Q: The target is the NUDIX hydrolase from Flavobacteriaceae, possibly one domain of it. Residues are counted in order along each chain.
Target sequence: MREEISVTTDAVVFYKSNSGISVLLIKRKNQPFKDSWALPGGFLEPEETLKKACERELKEETGLKIKNWTQIGVYDKVDRDPRKRIISIAFACLLTQRPIAKAADDAKEVSWEILPIRQDFSLAFDHQQIIEDAMLKLNIKNEISHT
The binder is a nanobody, and it begins as this.
Starting design: EVQLQASGGGLVQAGGSLRLSCAASGRTSSTLSTAWFRQAPGKEREFVTAISWLGLFTSYTDSVKGRFTISRDNAKNTVYLEMNSLKPEDTAVYYCATSSDWNVFPLSRRGFYNYWGQGTQVTVSS
Every structure and outcome discussed here is computed, not measured, so nothing below is evidence of real binding. Trial 1 brings Ser52 to Asn in CDR2 and Val104 to Met in CDR3. How does the pair fare?

A: It is far inferior by the score, so the starting design stays the working design. There, the binder's Ser52 hydrogen-bonds to the target's Glu132, and Val104 packs against Phe33 and Phe125. With both swaps in place, the model can no longer dock the binder with confidence. Met is longer than Val and may not fit the same space, but the trial doesn't separate the two swaps.

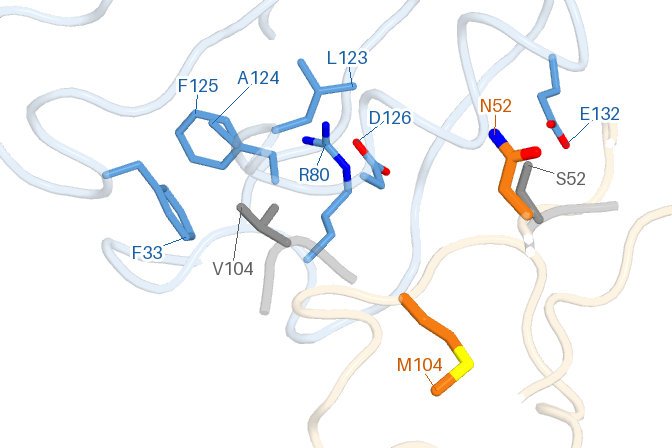
Ser52 to Asn and Val104 to Met, old side chains gray and new ones orange, laid onto the earlier pose near the target's Phe33, Phe125 and Glu132 in blue. These views use one predicted model apiece and draw its polar contacts as dashes; a bond that most other predictions lack is treated as absent in the text.

Q: Trial 2 combines Leu32 to Phe in CDR1, Phe57 to Tyr in CDR2 and Val104 to Pro in CDR3. What happens?

A: The trio is predicted to be strongly damaging, and none of it is kept. Leu32 has no steady contact to lose. Phe57 has many: it packs on the target's Ile117, Leu123, Gln128, Ile131 and Glu132. Val104 again gives up its place by Phe33 and Phe125. The variant has no reliable predicted placement. One possible reason is that Tyr brings a polar hydroxyl to a largely greasy patch.

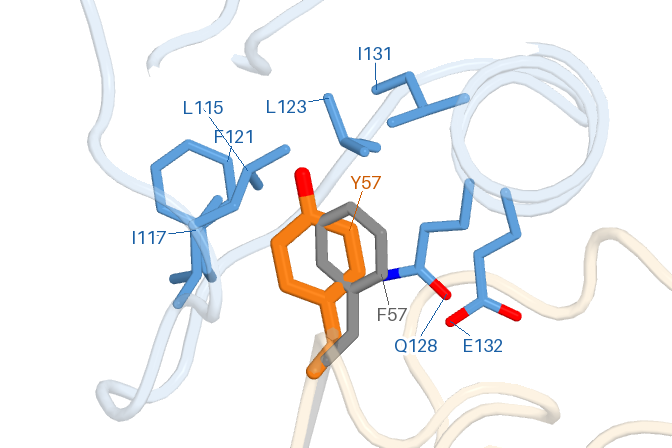
Phe57 to Tyr, laid onto the earlier pose, with the target's Ile117, Leu123, Gln128, Ile131 and Glu132.

Q: Trial 3 keeps Phe57 to Tyr but pairs it with Gly55 to Tyr, also in CDR2, and Asp101 to Thr in CDR3. Is that any different?

A: No, the score is again far inferior, and the working design is unchanged. Gly55 sits close to Pro116 and Glu132 with only slight contact, while Asp101 packs on Lys77 and forms a salt bridge with it, which an uncharged Thr cannot do. The modelled complex is lost once more. Tyr is very large beside Gly, so crowding at position 55 is a plausible contributor, though three swaps came together.

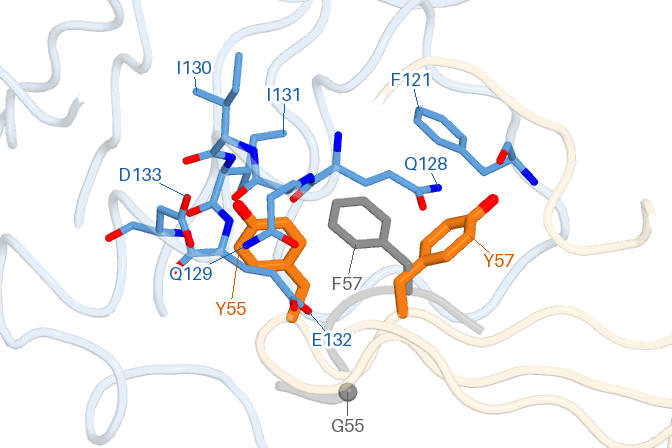
Phe57 to Tyr and Gly55 to Tyr, laid onto the earlier pose, near the target's Gln128, Ile131, Glu132 and Asp133.

Q: Trial 4 looks gentle: Leu54 to Ile and Leu56 to Ile, both in CDR2. Does the interface notice?

A: Very much so; the pair is predicted to be severely damaging and is dropped. Leu54 packs on Glu132, Met135, Leu136 and Lys141. Leu56 packs on Leu115, Pro116, Glu132, Met135 and Ile144, and its backbone bonds to the backbone of Ile117. Each also makes a backbone hydrogen bond to Glu132. Ile is as greasy as Leu, so lost greasiness is not the explanation. Its different shape might be, but the contacts don't settle it.

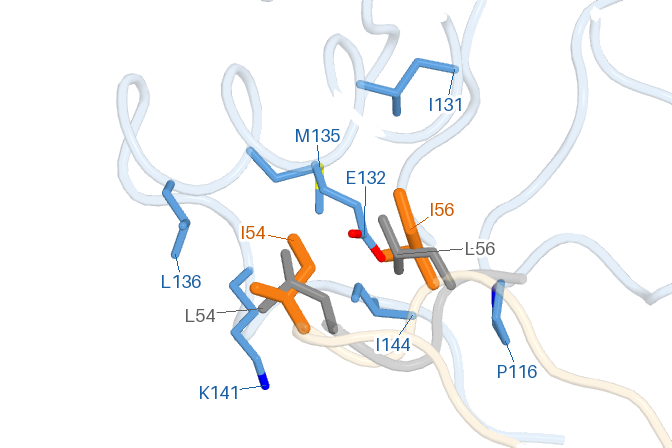
Leu56 to Ile and Leu54 to Ile, near the target's Pro116, Glu132, Met135, Leu136 and Ile144.

Q: Trial 5 makes three CDR2 swaps: Ser52 to Tyr, Leu56 to Asp and Ser59 to Ala. How are they judged?

A: Far inferior by the score, so none is carried forward. Ser52 and Ser59 lose the hydroxyls that had been hydrogen-bonding to Glu132 and Asp120. Leu56 gives way to a charged residue, and the model finds no dependable pose. Asp56 would put a negative charge among greasy neighbors and close to the negative Glu132, a likely source of trouble, though not an isolated one.

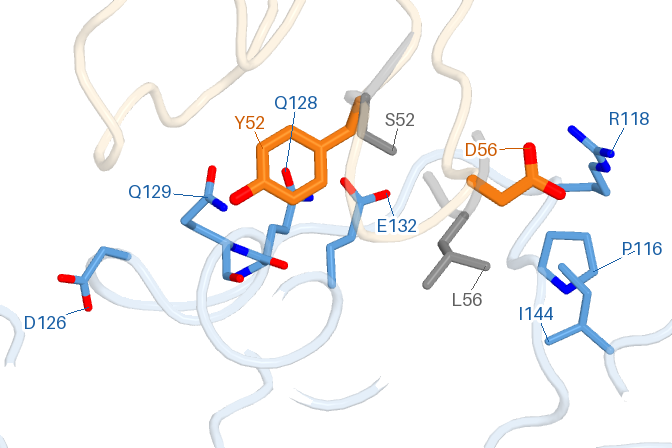
Leu56 to Asp and Ser52 to Tyr, laid onto the earlier pose, near the target's Pro116, Gln128, Glu132 and Ile144.

Q: Trial 6 puts in Trp53 to Asp and Phe57 to Asp in CDR2, with Asn103 to Arg in CDR3. What is the verdict?

A: The set is predicted to be heavily damaging, and the working design stands. Trp53 had offered Glu132 a backbone hydrogen bond, Phe57 its broad packing, and Asn103 only glancing contact with Lys77 and Asp79. None of this survives in a trustworthy pose. Two new negative charges near Glu132 would be expected to repel it, whatever Arg103 adds.

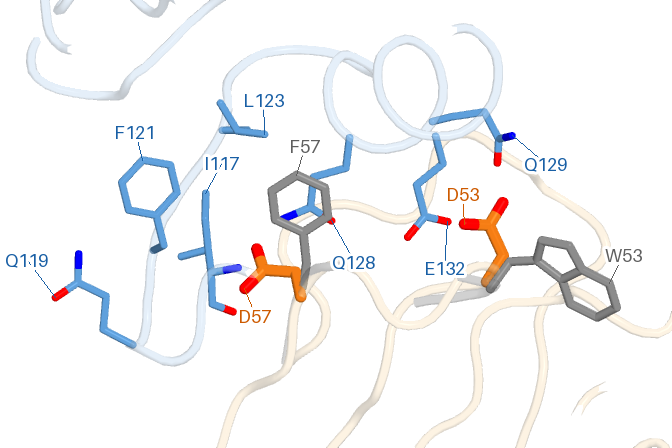
Phe57 to Asp and Trp53 to Asp, laid onto the earlier pose, near the target's Ile117, Leu123, Gln128 and Glu132.

Q: Trial 7 tries the opposite charge at position 53, Trp53 to Arg, together with Phe105 to Tyr in CDR3. And the result?

A: This pair is far superior by the score, and both swaps join the working design. Arg53 keeps the backbone hydrogen bond to Glu132 and adds a salt bridge with the target's Asp133. Tyr105 now packs on Phe33, where Phe105 had no steady contact. Leu54 loses its packing on Lys141, and Val104 its packing on Phe125. A positive side chain suits this acidic spot, but the gain belongs to the pair.

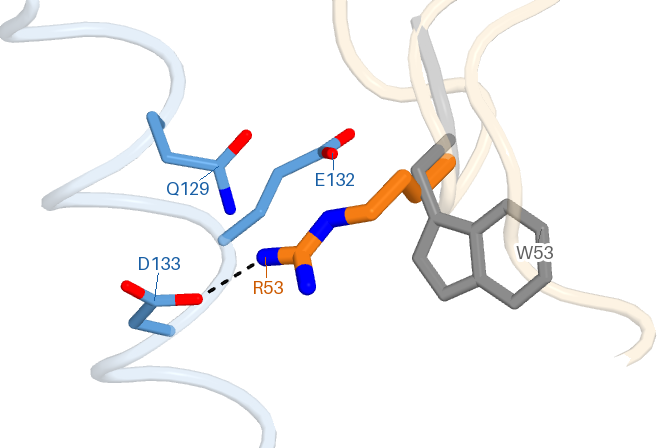
Trp53 to Arg, near the target's Gln129, Glu132 and Asp133.

Q: With Arg53 and Tyr105 in place, trial 8 adds Leu56 to Gln in CDR2 and Arg110 to Pro in CDR3. Better or worse?

A: Neither: the pair is predicted to be tolerated, scoring about level, and is not adopted. Gln56 keeps Leu56's packing on Leu115, Glu132 and Met135 and its backbone bonds to Ile117 and Glu132. It also touches Pro116 and hydrogen-bonds to Asn142. Position 110 has no steady contact before or after. Gln is polar but uncharged, which may be why it fits here.

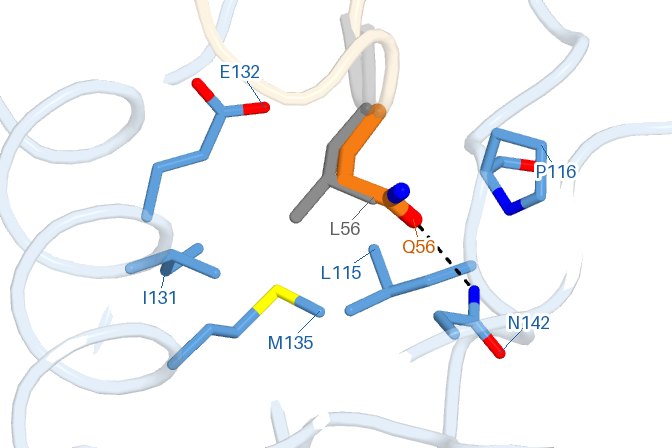
Leu56 to Gln, near the target's Leu115, Pro116, Glu132, Met135 and Asn142.

Q: Trial 9 tests Leu56 to Gln again, now with two CDR1 swaps, Leu32 to Ile and Ser33 to Thr. Does the company matter?

A: Not noticeably; the score is essentially unchanged, and the working design stays put. Gln56 makes the same contacts as in trial 8. Ile32 only grazes Gln129, and Thr33 touches nothing steadily. Elsewhere, Trp102 gains a backbone hydrogen bond to Lys77 while Asp101 loses its salt bridge with that residue. Those changes may offset each other.

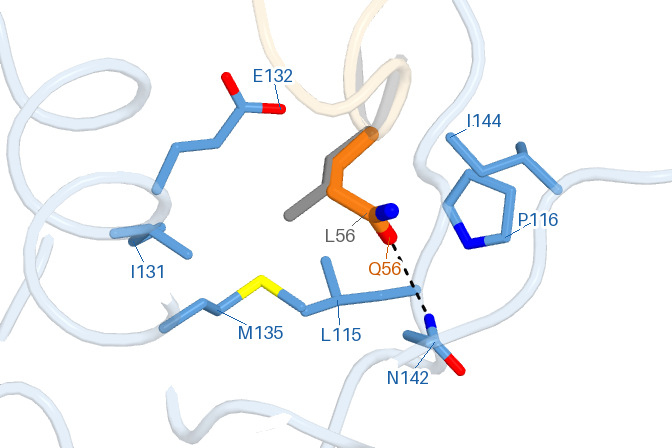
Leu56 to Gln, near the target's Leu115, Pro116, Glu132, Met135, Asn142 and Ile144.

Q: Trial 10 sets Leu56 to Gln beside Leu107 to Gly in CDR3. What do the predictions say?

A: The combination is predicted to be strongly damaging, and neither swap is kept. Leu107 has only marginal contact with Gln128, so there was little to lose directly, yet confidence in the docked pose disappears. Gln56 was tolerated twice, which draws attention to Gly107 or to the pairing. The contacts don't say which.

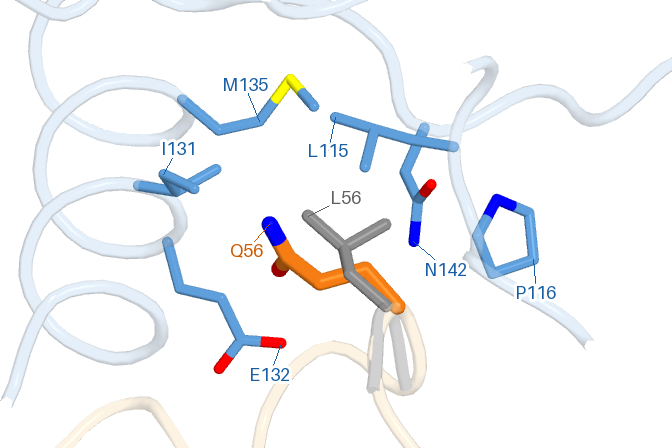
Leu56 to Gln, laid onto the earlier pose, near the target's Leu115, Glu132, Met135 and Asn142.

Q: Trial 11 uses Leu107 to Gly again, this time with Ser33 to Thr in CDR1. Does it fail too?

A: No, it is superior by the score, and Thr33 and Gly107 both enter the working design. Neither has a steady contact of its own. The visible change is at the neighboring Trp102, which gains packing on Gln128, a backbone hydrogen bond to Gln128 and a side-chain hydrogen bond to Gln129. The small Gly may let CDR3 settle differently, but the trial doesn't separate it from Thr33.

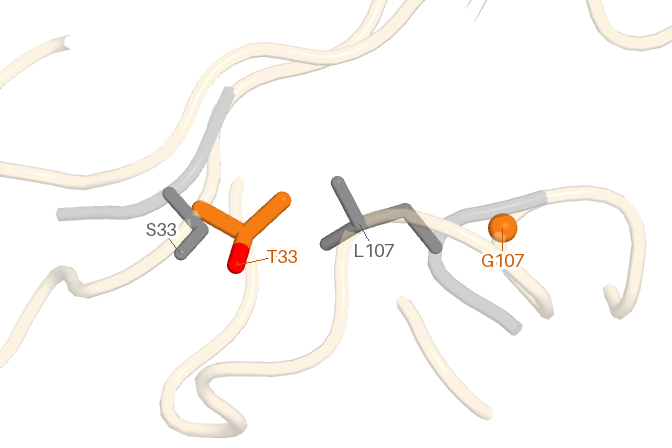
Leu107 to Gly and Ser33 to Thr, with the old binder laid onto the new pose and no target residue close enough to be drawn.

Q: Trial 12 returns to CDR2 with Leu54 to Ser and Phe57 to Tyr. How does the improved design take them?

A: Badly: the pair is far inferior by the score and is discarded. Leu54 had been packing on Glu132, Met135 and Leu136, and Phe57 still covered Ile117, Leu123, Gln128, Ile131 and Glu132. The predicted pose cannot be trusted after the swaps. Ser is too small and polar to replace Leu's greasy contact, and Tyr57 has now been part of three failed combinations.

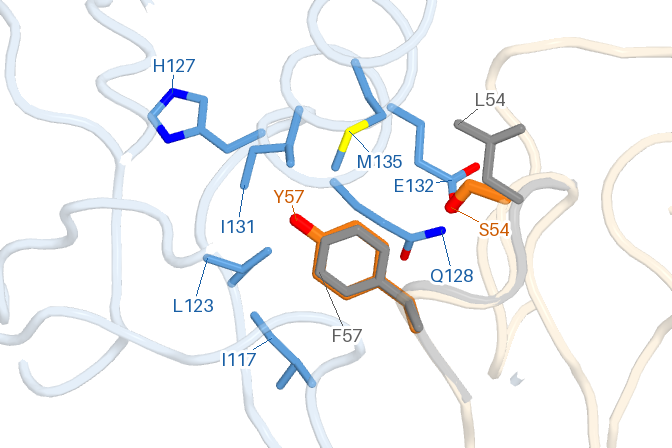
Phe57 to Tyr and Leu54 to Ser, laid onto the earlier pose, near the target's Ile117, Leu123, Ile131, Glu132 and Met135.

Q: Trial 13 changes three aromatics: Phe57 to Ile in CDR2, and Trp102 to Phe and Tyr105 to Val in CDR3. Can the design spare them?

A: Apparently not all three; the set is predicted to be highly damaging and is rejected. Beyond Phe57's packing, Trp102 had packed on Asp126, Gln128 and Gln129 and hydrogen-bonded to both glutamines, and Tyr105's side chain had bonded to the backbone of Phe121. The model loses its firm placement. Val has no hydroxyl to replace Tyr's, and Ile lacks Phe's aromatic ring, but the blame can't be divided.

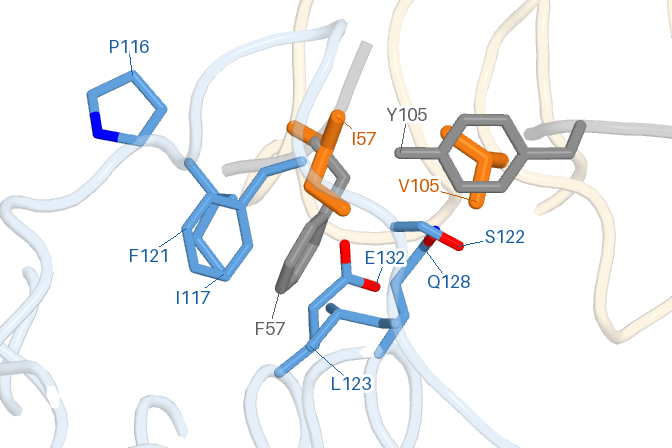
Phe57 to Ile and Tyr105 to Val, near the target's Ile117, Phe121, Leu123, Gln128 and Glu132.

Q: Trial 14 takes Trp102 to Phe again, now with Ser52 to Lys in CDR2. What comes of it?

A: It is far inferior by the score, so Ser52 and Trp102 remain. This time the contacts can be compared. Lys52 packs on Gln128 and Glu132 and hydrogen-bonds to Gln129, but Ser52's bond to Glu132 is gone. Phe102 keeps only its packing on Gln129. Val104's packing on Gln128 and Tyr105's bond to Phe121 also vanish. Phe's side chain cannot hydrogen-bond as Trp's can, which probably accounts for part of the loss.

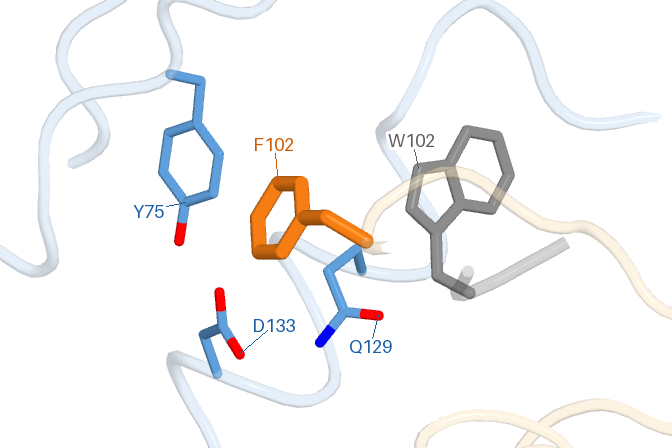
Trp102 to Phe, with the old binder laid onto the new pose, near the target's Tyr75, Gln129 and Asp133.

Q: Trial 15 tries Leu56 to Gln with Pro106 to Arg and Arg110 to Pro, both in CDR3. Where does that land?

A: It is predicted to be advantageous, and all three swaps are carried forward. Gln56 retains Leu56's contacts and adds a hydrogen bond to Asn142. Arg53 now packs on Leu136, and Gly55 gains a backbone hydrogen bond to Glu132, though Tyr105 loses its bond to Phe121. Arg106 and Pro110 make no steady contact. Since Gln56 with Pro110 scored level in trial 8, the contacts alone don't show where the gain arises.

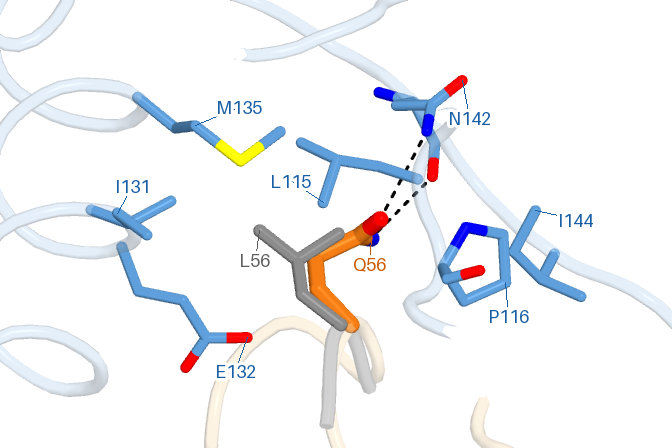
Leu56 to Gln, near the target's Leu115, Pro116, Glu132, Met135 and Asn142.

Q: Trial 16 asks for a larger aromatic, Phe57 to Trp, along with Val104 to Asn. Is there room?

A: The prediction suggests not: the pair is severely damaging, and the working design holds. Phe57 keeps its usual five neighbors before the swap, and Val104 now contributes a backbone hydrogen bond to Gln128. Neither contact can be relied on afterward, because the pose itself is uncertain. Trp may simply be too big for Phe's place, although Asn104 could share the fault.

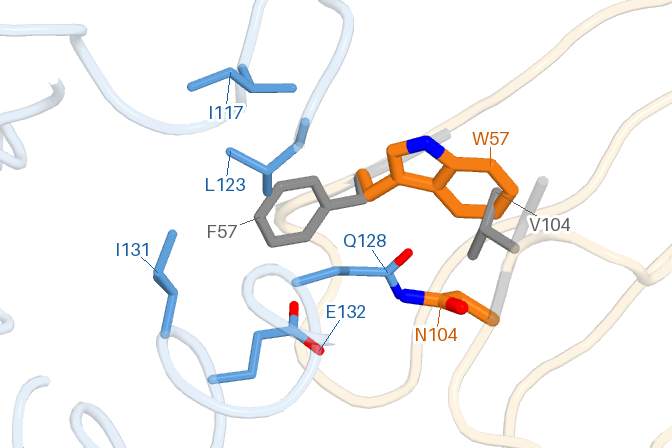
Phe57 to Trp and Val104 to Asn, laid onto the earlier pose, near the target's Ile117, Leu123, Gln128, Ile131 and Glu132.

Q: Trial 17 joins Leu54 to Ile with Val104 to Tyr. Does Ile54 do better here than it did beside Ile56?

A: The pair is still far inferior by the score and is not kept, yet Ile54 reproduces every contact of Leu54. The losses lie elsewhere: the backbone hydrogen bonds from residues 102 and 104 to Gln128, Trp102's packing on Asp126 and Arg53's on Leu136. Salt bridges from Arg53 to Asp133 and Asp101 to Lys77 appear but don't compensate. Tyr is much bulkier than Val and may disturb CDR3, with Tyr104 only grazing Gln119.

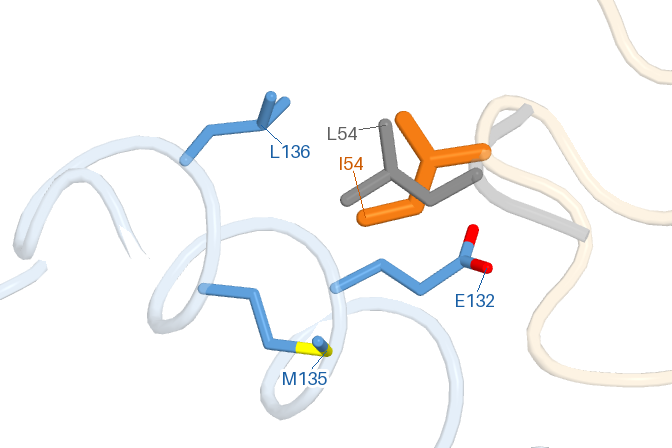
Leu54 to Ile, near the target's Glu132, Met135 and Leu136.

Q: Which design is best overall, then?

A: The one set by trial 15, predicted to be far superior to the start. It carries Ser33 to Thr, Trp53 to Arg, Leu56 to Gln, Phe105 to Tyr, Pro106 to Arg, Leu107 to Gly and Arg110 to Pro.
Final design: EVQLQASGGGLVQAGGSLRLSCAASGRTSSTLTTAWFRQAPGKEREFVTAISRLGQFTSYTDSVKGRFTISRDNAKNTVYLEMNSLKPEDTAVYYCATSSDWNVYRGSRPGFYNYWGQGTQVTVSS

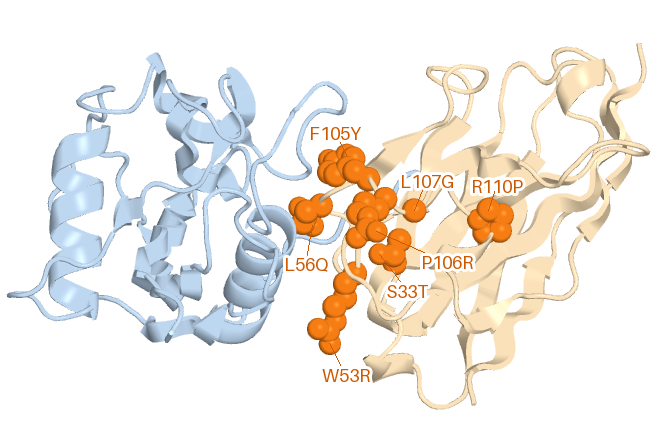
The whole final complex, target pale blue and binder pale orange, with side chains that differ from the start as orange spheres.

Q: So what does this target want from a binder?

A: The predictions favor a CDR2 that lies along Glu132, Met135 and Leu136, with CDR3 covering Gln128 and Gln129. Position 57 wants Phe: Tyr, Trp, Ile and Asp all sat in failing combinations, though never alone. Position 54 favors greasy Leu; Ile can match its contacts, but remains unproven. Position 56 accepts Leu or uncharged, polar Gln, while Asp and Ile appeared only in failures. At 53, positive Arg suits the acidic Glu132 and Asp133 better than Asp is likely to. Small Ser at 52 keeps its bond to Glu132, and no larger replacement succeeded.

In CDR3, keep Trp at 102 for its packing and hydrogen bonds, and compact Val at 104, where Met, Pro, Asn and Tyr all came with losses. Gly107 depends on its partners: it failed beside Gln56 alone, but holds in the final design with both Gln56 and Thr33. Above all, avoid adding negative charge near Glu132 or polar groups in the greasy pocket around Phe57. These are leanings from combined swaps, and each would need testing on its own.